# Designing a minibinder for nucleoside 2-deoxyribosyltransferase

A tyrosine, offering both an aromatic ring and a hydroxyl group, stands out in this largely helical site on the target, nucleoside 2-deoxyribosyltransferase.

Target sequence: MKAYIGIKYYEDYRNKTIIDKISSALERNGYRASCIVRDIQNHQVRYNPQELMKLTFKEIDECNLVIIDLTEKGVGLGIEAGYAFAKGIRIITIAKEGSDISETLEGISKEIFFYKDIEDIEMAIDKL

Starting binder sequence: MVDPEDEALAAALALGVALYLRRAGAPLEEIQRVLERVRERLPEVREDMDRFRRVYDAIARYFGVPPFS

Predicted starting complex, target first:
């Protein structure tokens, strides 16, 4: 079982703890975690958009689950979600409590979970 | 009145669908219809949509559909 984590990229990697928490919870539940932000964008020299898109879709193609953190909306997250939806992969959307969540993502997500703090993320994933 | 950010996300989602359809070997006409609806539904593009615009134009050019810009 493999799960893709879609989350906003920050140059200062300030969401590392969130990514690590999601990854650990997924692995504890039998999923191998994949995250382009963690594995490619954080370490690297820039990829052009086409190369990054190809890598992302290759990763999603191997996944049984997609987790989207929508705390910050973005074009990349929309594209990833649309691709996964069209392929029929299960989508779970999470966001920090108080976030303005998209009606579009609400309509295609199997489950939606709002978290107050990082510890709440584990509870959401444990209920899969 | 629809939130412009939600409309942008919906358009991005539709673009992801089009990209999956291409990889799945769907008929070109089906992909073109999806791209046309994206172009028609977002006449106002804010500055923070530059990445969307570039990705859309590259895909549109490949499929022979007029660019977003």

That tyrosine is target Y83, and the first helix of the 69-residue binder lies against it. Every structure and outcome here reflects how a prediction model sees the interface, with nothing measured in a laboratory. Mutations are always in the binder. Each design is made from and compared with the reference, the best design so far.

## 1. A12L+R23K

Q: In helix 1, binder A12 rests against target V75 and G78, while binder R23 forms a salt bridge with target D61 and a hydrogen bond with target Y83. What does A12L+R23K do?

A: Predicted binding is far weaker, and the binder can no longer be placed reliably. Leucine may crowd a close fit, or lysine may miss arginine's polar contacts. The starting design remains the reference.

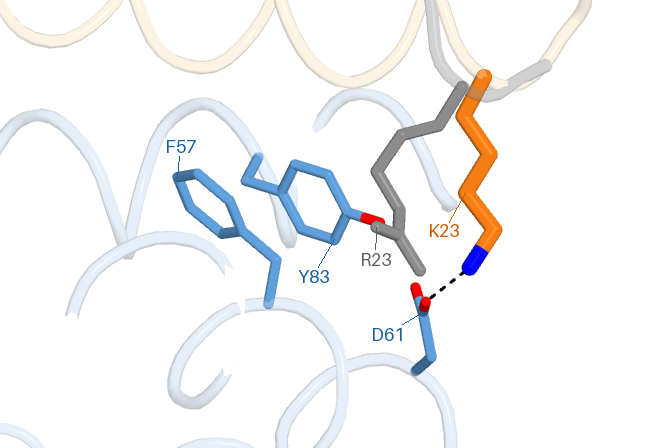
R23K is shown with target F57, D61 and Y83, the old side chain in gray, the new one in orange and target residues in blue. In every panel, a dashed line is a polar contact in that particular model; the text follows the consensus of the predictions, so the two can differ.

## 2. L19A+E44G

Q: Binder L19 in helix 1 touches target M53 and F57; binder E44 in helix 3 has no steady contact. How does L19A+E44G fare?

A: The modelled interface improves greatly, and this becomes the reference. Binder A19 still touches target F57, and binder Y62 now meets target P49. A smaller side chain may let the helix settle better, although E44G could also contribute.

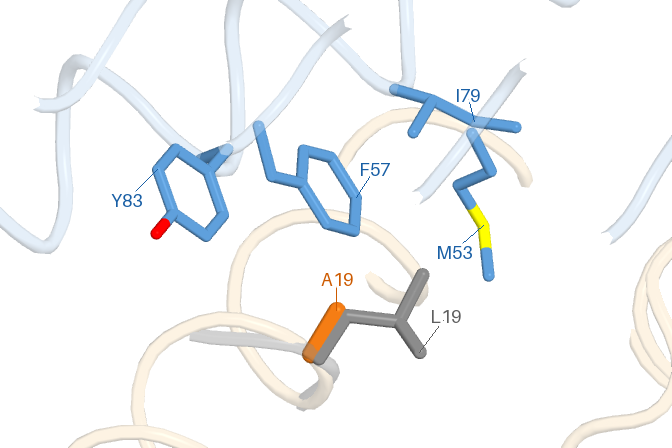
L19A is shown with target M53, F57, I79 and Y83.

## 3. L9F+Y20D+F63I

Q: In helix 1, binder L9 touches target L105, and binder Y20 lies against target Y83, A86 and K87. Binder F63 in helix 4 meets target P49, M53 and I79. What follows from L9F+Y20D+F63I?

A: Predicted affinity falls sharply. Binder F9 reaches target L70, K73, L77 and G78, while binder I63 keeps only target M53. Binder D20 retains the tyrosine's neighbors but brings negative charge near target D61. Repulsion and lost packing are plausible causes.

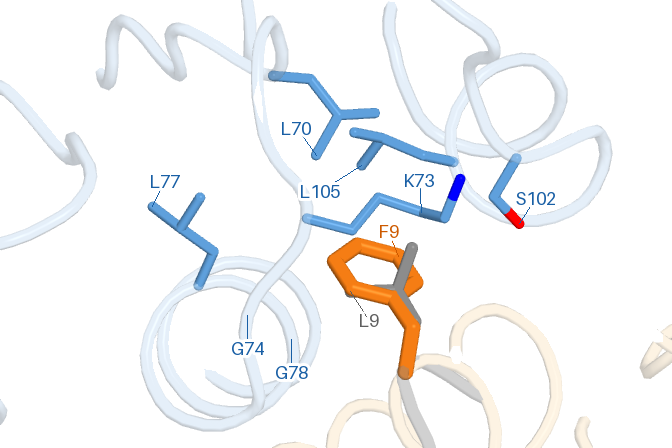
L9F is shown with target L70, K73, L77, G78 and L105.

## 4. A19F+Y62Q

Q: Binder A19 touches target F57, and binder Y62 in helix 4 touches target P49. What happens with A19F+Y62Q?

A: Computed binding goes down steeply. Binder F19 still meets only target F57, and binder Q62 touches target Q50 instead. The added ring may be too bulky, or the lost tyrosine packing may matter.

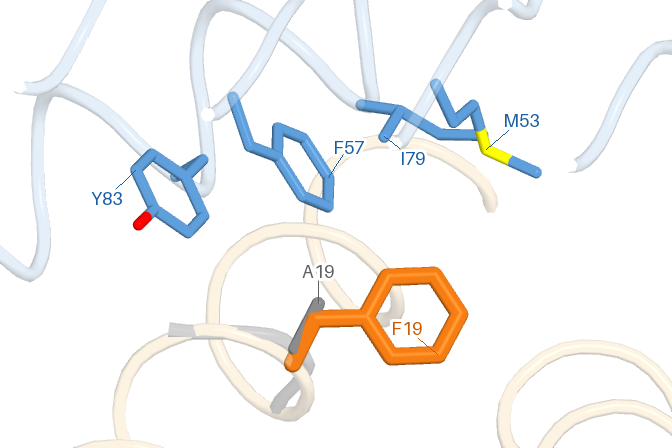
A19F appears beside target M53, F57, I79 and Y83.

## 5. D6Y+L13Y+V17L

Q: Along helix 1 of the reference, binder D6 forms a salt bridge with target K73, binder L13 touches target G82, T104 and I108, and binder V17 meets target G82 and A86. How does D6Y+L13Y+V17L compare?

A: It is predicted to bind far worse, and the binder shifts. Binder Y6 meets target F85, binder Y13 keeps only target G82, and binder L17 merely grazes target I79. Enlarging all these side chains while removing the salt bridge probably unseats the helix.

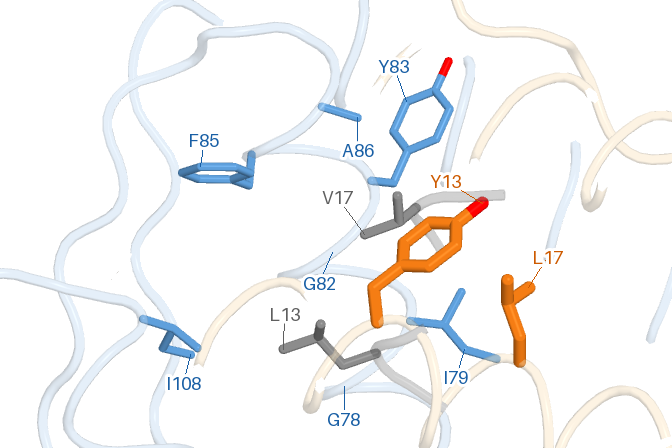
L13Y and V17L appear with target I79, G82, F85, A86 and I108.

## 6. A19W+Y20I+V65F

Q: Binder A19 touches target F57, binder Y20 lies against target Y83, A86 and K87, and binder V65, in a loop, brushes target M53. What does A19W+Y20I+V65F do?

A: The modelled interface deteriorates. Binder W19 meets target F57 and Y83, binder I20 keeps the tyrosine's partners, and binder F65 reaches target F57 and I79. However, packing is lost between binder L15 and target I79, and between binder R23 and target Y83. The new rings may displace existing contacts.

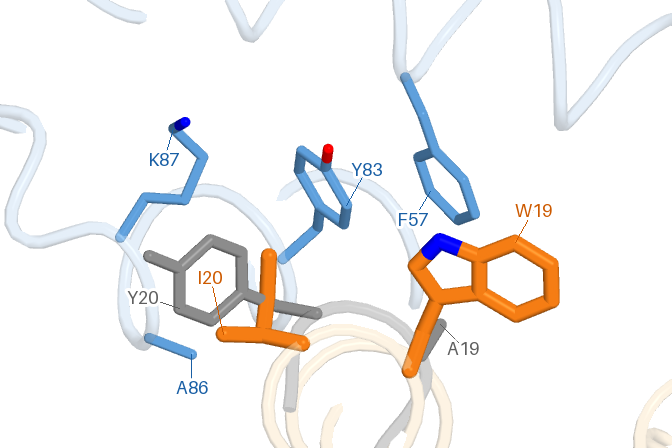
Y20I and A19W are shown with target F57, Y83, A86 and K87.

## 7. A12W+G16W

Q: Binder A12 sits against target V75 and G78. One turn along, binder G16 lightly contacts target I79, G82 and Y83. What comes of A12W+G16W?

A: Predicted affinity falls a long way, with no dependable placement of the binder. Glycines let helices approach closely, which probably leaves no room for tryptophans.

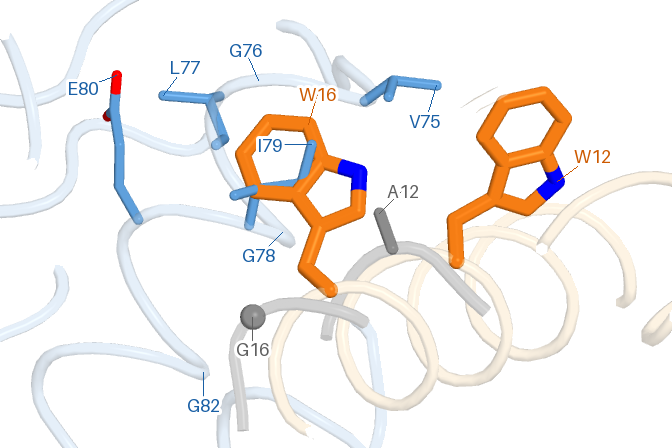
G16W and A12W are laid onto the reference pose beside target V75, G78, I79 and G82.

## 8. L9E+R41N

Q: Binder L9 touches target L105, and binder R41 in helix 2 grazes target G107. How does L9E+R41N fare?

A: Computed binding is about unchanged, and the reference stays. Binder E9 touches target K73 and L105 and hydrogen-bonds to target S102; binder N41 has no steady contact. Position 9 seems to tolerate a charge, perhaps because polar partners lie within reach.

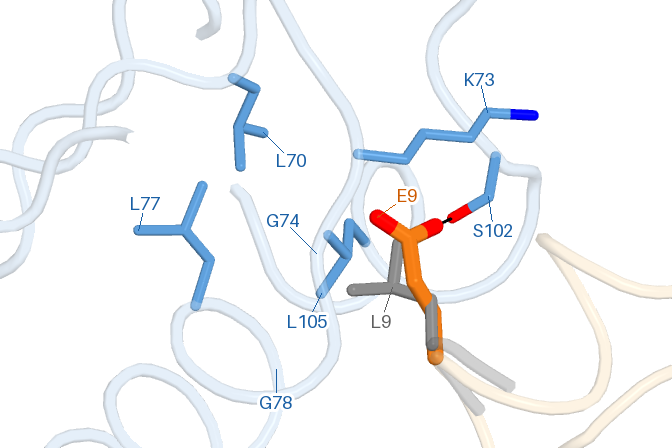
L9E is shown with target K73, S102 and L105.

## 9. D3E+R23Y

Q: Binder D3, in the opening loop, lies near the like charge of target D100. Binder R23 rests against target F57 and Y83, with polar bonds to target D61 and Y83. What does D3E+R23Y do?

A: Predicted binding is much weaker, and the binder's position becomes uncertain. D3E preserves the charge, whereas tyrosine cannot form arginine's salt bridge, making R23Y the likelier cause.

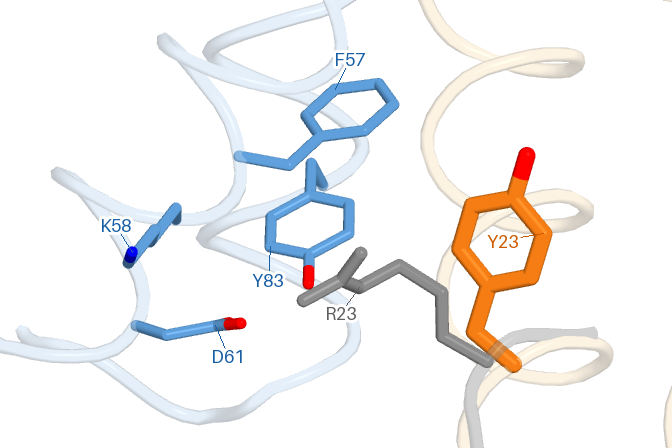
R23Y appears with target F57, K58, D61 and Y83.

## 10. A19D+R23V+L42Y

Q: Binder A19 touches target F57, binder R23 engages target F57, D61 and Y83, and binder L42, in a loop, meets target T104. What follows from A19D+R23V+L42Y?

A: Computed binding goes far down, leaving no trustworthy arrangement to inspect. Losing the salt bridge and placing an acid against a hydrophobic ring could both be costly; the part played by L42Y is unknown.

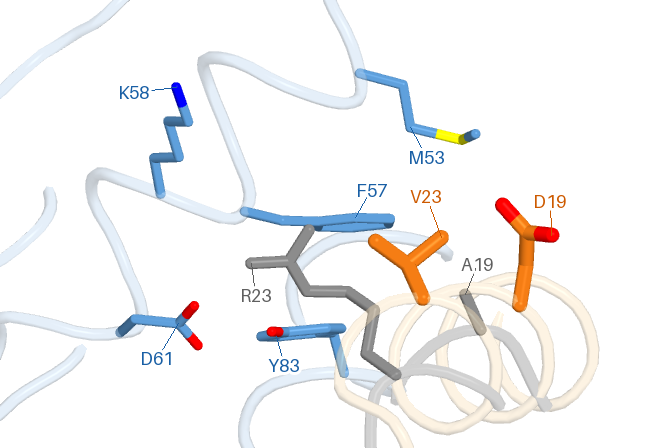
R23V and A19D are laid onto the reference pose beside target M53, F57, D61 and Y83.

## 11. D6E+L13F+R46W

Q: Binder D6 pairs with target K73, binder L13 touches target G82, T104 and I108, and binder R46 in helix 3 has no steady contact. How does D6E+L13F+R46W compare?

A: Predicted affinity rises, giving a new reference. Binder E6 hydrogen-bonds to target S102 and T104 and to the backbone of target E103 and T104. Binder F13 spreads across target A81, G82, F85, L105 and I108, while binder W46 finds no lasting partner. Glutamate's reach and phenylalanine's broad face probably help, though neither is isolated. Tyrosine at position 13 in design 5 may have differed through its hydroxyl or its accompanying mutations.

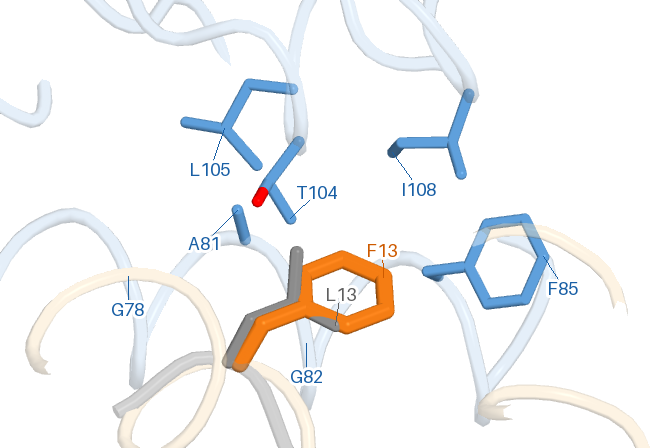
L13F is shown with target A81, G82, F85, L105 and I108.

## 12. L15I+I31A+D48R

Q: Binder L15 in helix 1 touches target I79. Binder I31 in helix 2 and D48 in helix 3 have no steady contacts. What happens with L15I+I31A+D48R?

A: This design is predicted to bind better and becomes the reference. Binder R48 forms a salt bridge with target E103, binder I15 only grazes target I79, and binder A31 has no steady contact. Binder V34 and R37 now reach target A86 and the F85 backbone respectively, while some packing against target P49 and V75 disappears. The new charge pair may explain the gain, as may a closer fit of helix 2.

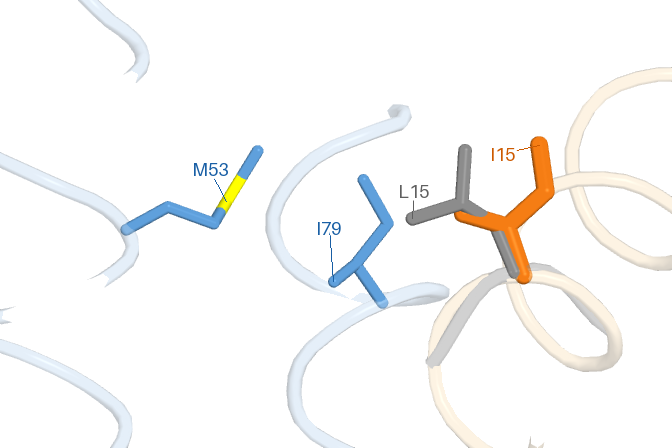
L15I appears beside target M53 and I79.

## 13. E7D+L28P

Q: Neither binder E7 in helix 1 nor binder L28 in helix 2 steadily touches the target. What does E7D+L28P do?

A: Predicted affinity holds about level, so the reference is kept. Neither new residue makes a steady contact. Proline can disrupt a helix, but carries no evident cost to this modelled interface.

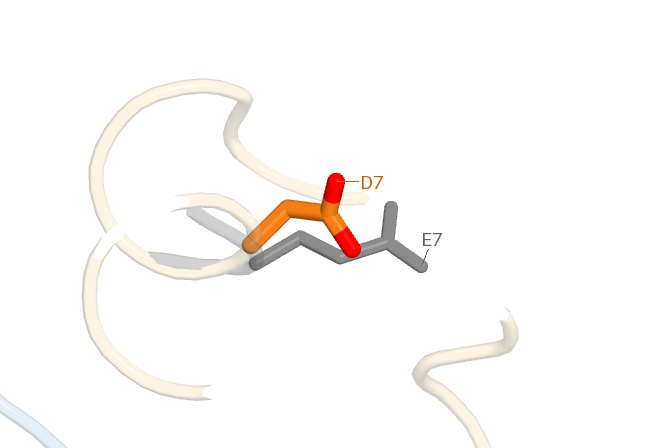
E7D is shown with no target residue close enough to draw.

## 14. R23Y+R37I+R41F

Q: Binder R23 engages target F57, D61 and Y83. In helix 2, binder R37 and R41 lie against target F85, the former also hydrogen-bonding to its backbone. How does R23Y+R37I+R41F fare?

A: The modelled interface deteriorates greatly. Binder Y23 keeps the packing against target F57 and Y83 but loses the salt bridge and hydrogen bond. Binder I37 and F41 lose steady contact. Together with design 9, this suggests that packing alone is insufficient at position 23, although the helix 2 losses may contribute.

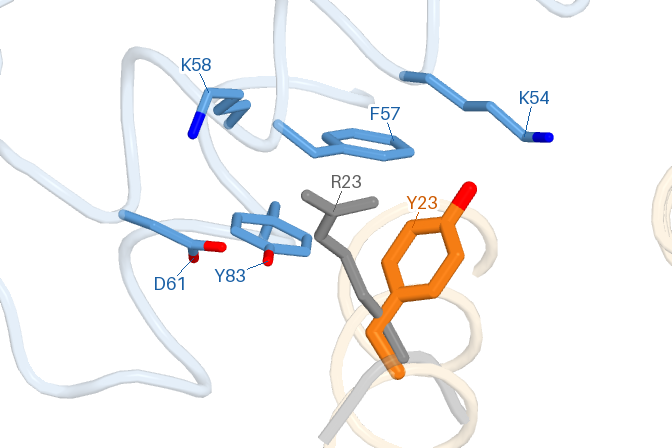
R23Y is shown with target K54, F57, K58, D61 and Y83.

## 15. I15Y+R37V

Q: Binder I15 brushes target I79, and binder R37 both touches target F85 and bonds to its backbone. What comes of I15Y+R37V?

A: Predicted binding is much the same, and the reference stays. Binder Y15 has no steady contact, binder V37 still touches target F85, and binder L9 gains target K73 and T104. The backbone hydrogen bond appears dispensable, or the added packing offsets its loss.

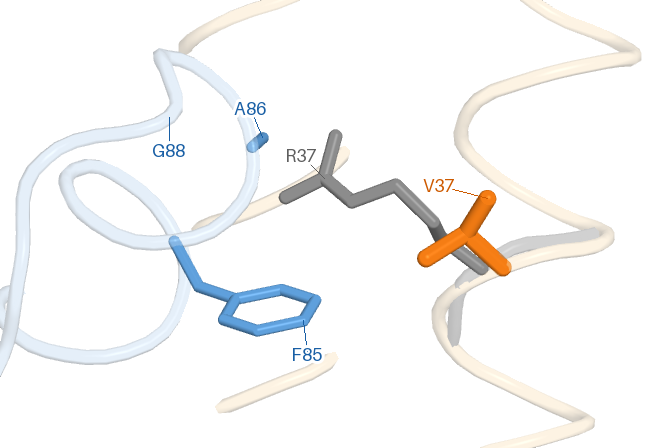
R37V appears with target F85, A86 and G88.

## 16. F13L+A19L+L42V

Q: Binder F13 covers target A81, G82, F85, T104 and I108; binder A19 touches target F57; and binder L42 meets target T104, G107 and I108. What does F13L+A19L+L42V do?

A: The design is predicted to bind much worse. Binder L13 loses target A81 and F85, and binder V42 keeps only target T104. Binder L19 still touches target F57, but binder R23 loses its packing against target F57 and Y83. The smaller residues probably leave gaps, while leucine at position 19 may crowd the arginine.

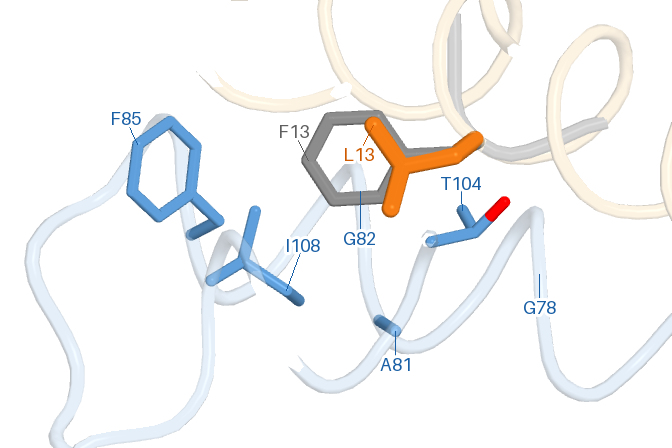
F13L is shown with target A81, G82, F85, T104 and I108.

## What this target wants from a binder

Design 12 is the best overall, with a confidently modelled interface and far stronger predicted binding than the start. It carries D6E+L13F+L15I+L19A+I31A+E44G+R46W+D48R.

Final binder sequence: MVDPEEEALAAAFAIGVAAYLRRAGAPLEEAQRVLERVRERLPGVWERMDRFRRVYDAIARYFGVPPFS

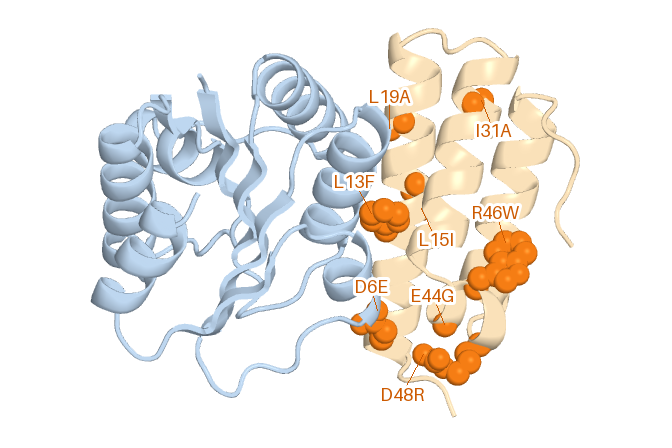
The final complex shows the target in pale blue and the binder in pale orange, with side chains that differ from the start as orange spheres.

Because mutations always come in groups, preferences at single positions are inferences. The predictions favor an interface carried by binder helix 1, with small residues at binder positions 12 and 16 facing the target helix around G78 and G82, and alanine at binder position 19 against target F57. Nearby, they favor binder F13 across target A81, G82, F85 and I108, and retain binder V17 and Y20 against target A86.

Polar contacts flank this core. The predictions favor glutamate at binder position 6, reaching target S102 to T104, and arginine at position 23, bonded to target D61 and Y83. Beyond helix 1, they favor binder L42 against target T104, G107 and I108, helix 2 side chains against target F85, and binder R48 opposite target E103.

Binder positions 7, 9, 15, 28 and 37 tolerate at least some substitutions. The predictions disfavor replacing binder R23, adding bulk at binder positions 12, 16 or 19, and placing acids at binder positions 19 or 20, near target F57 and D61.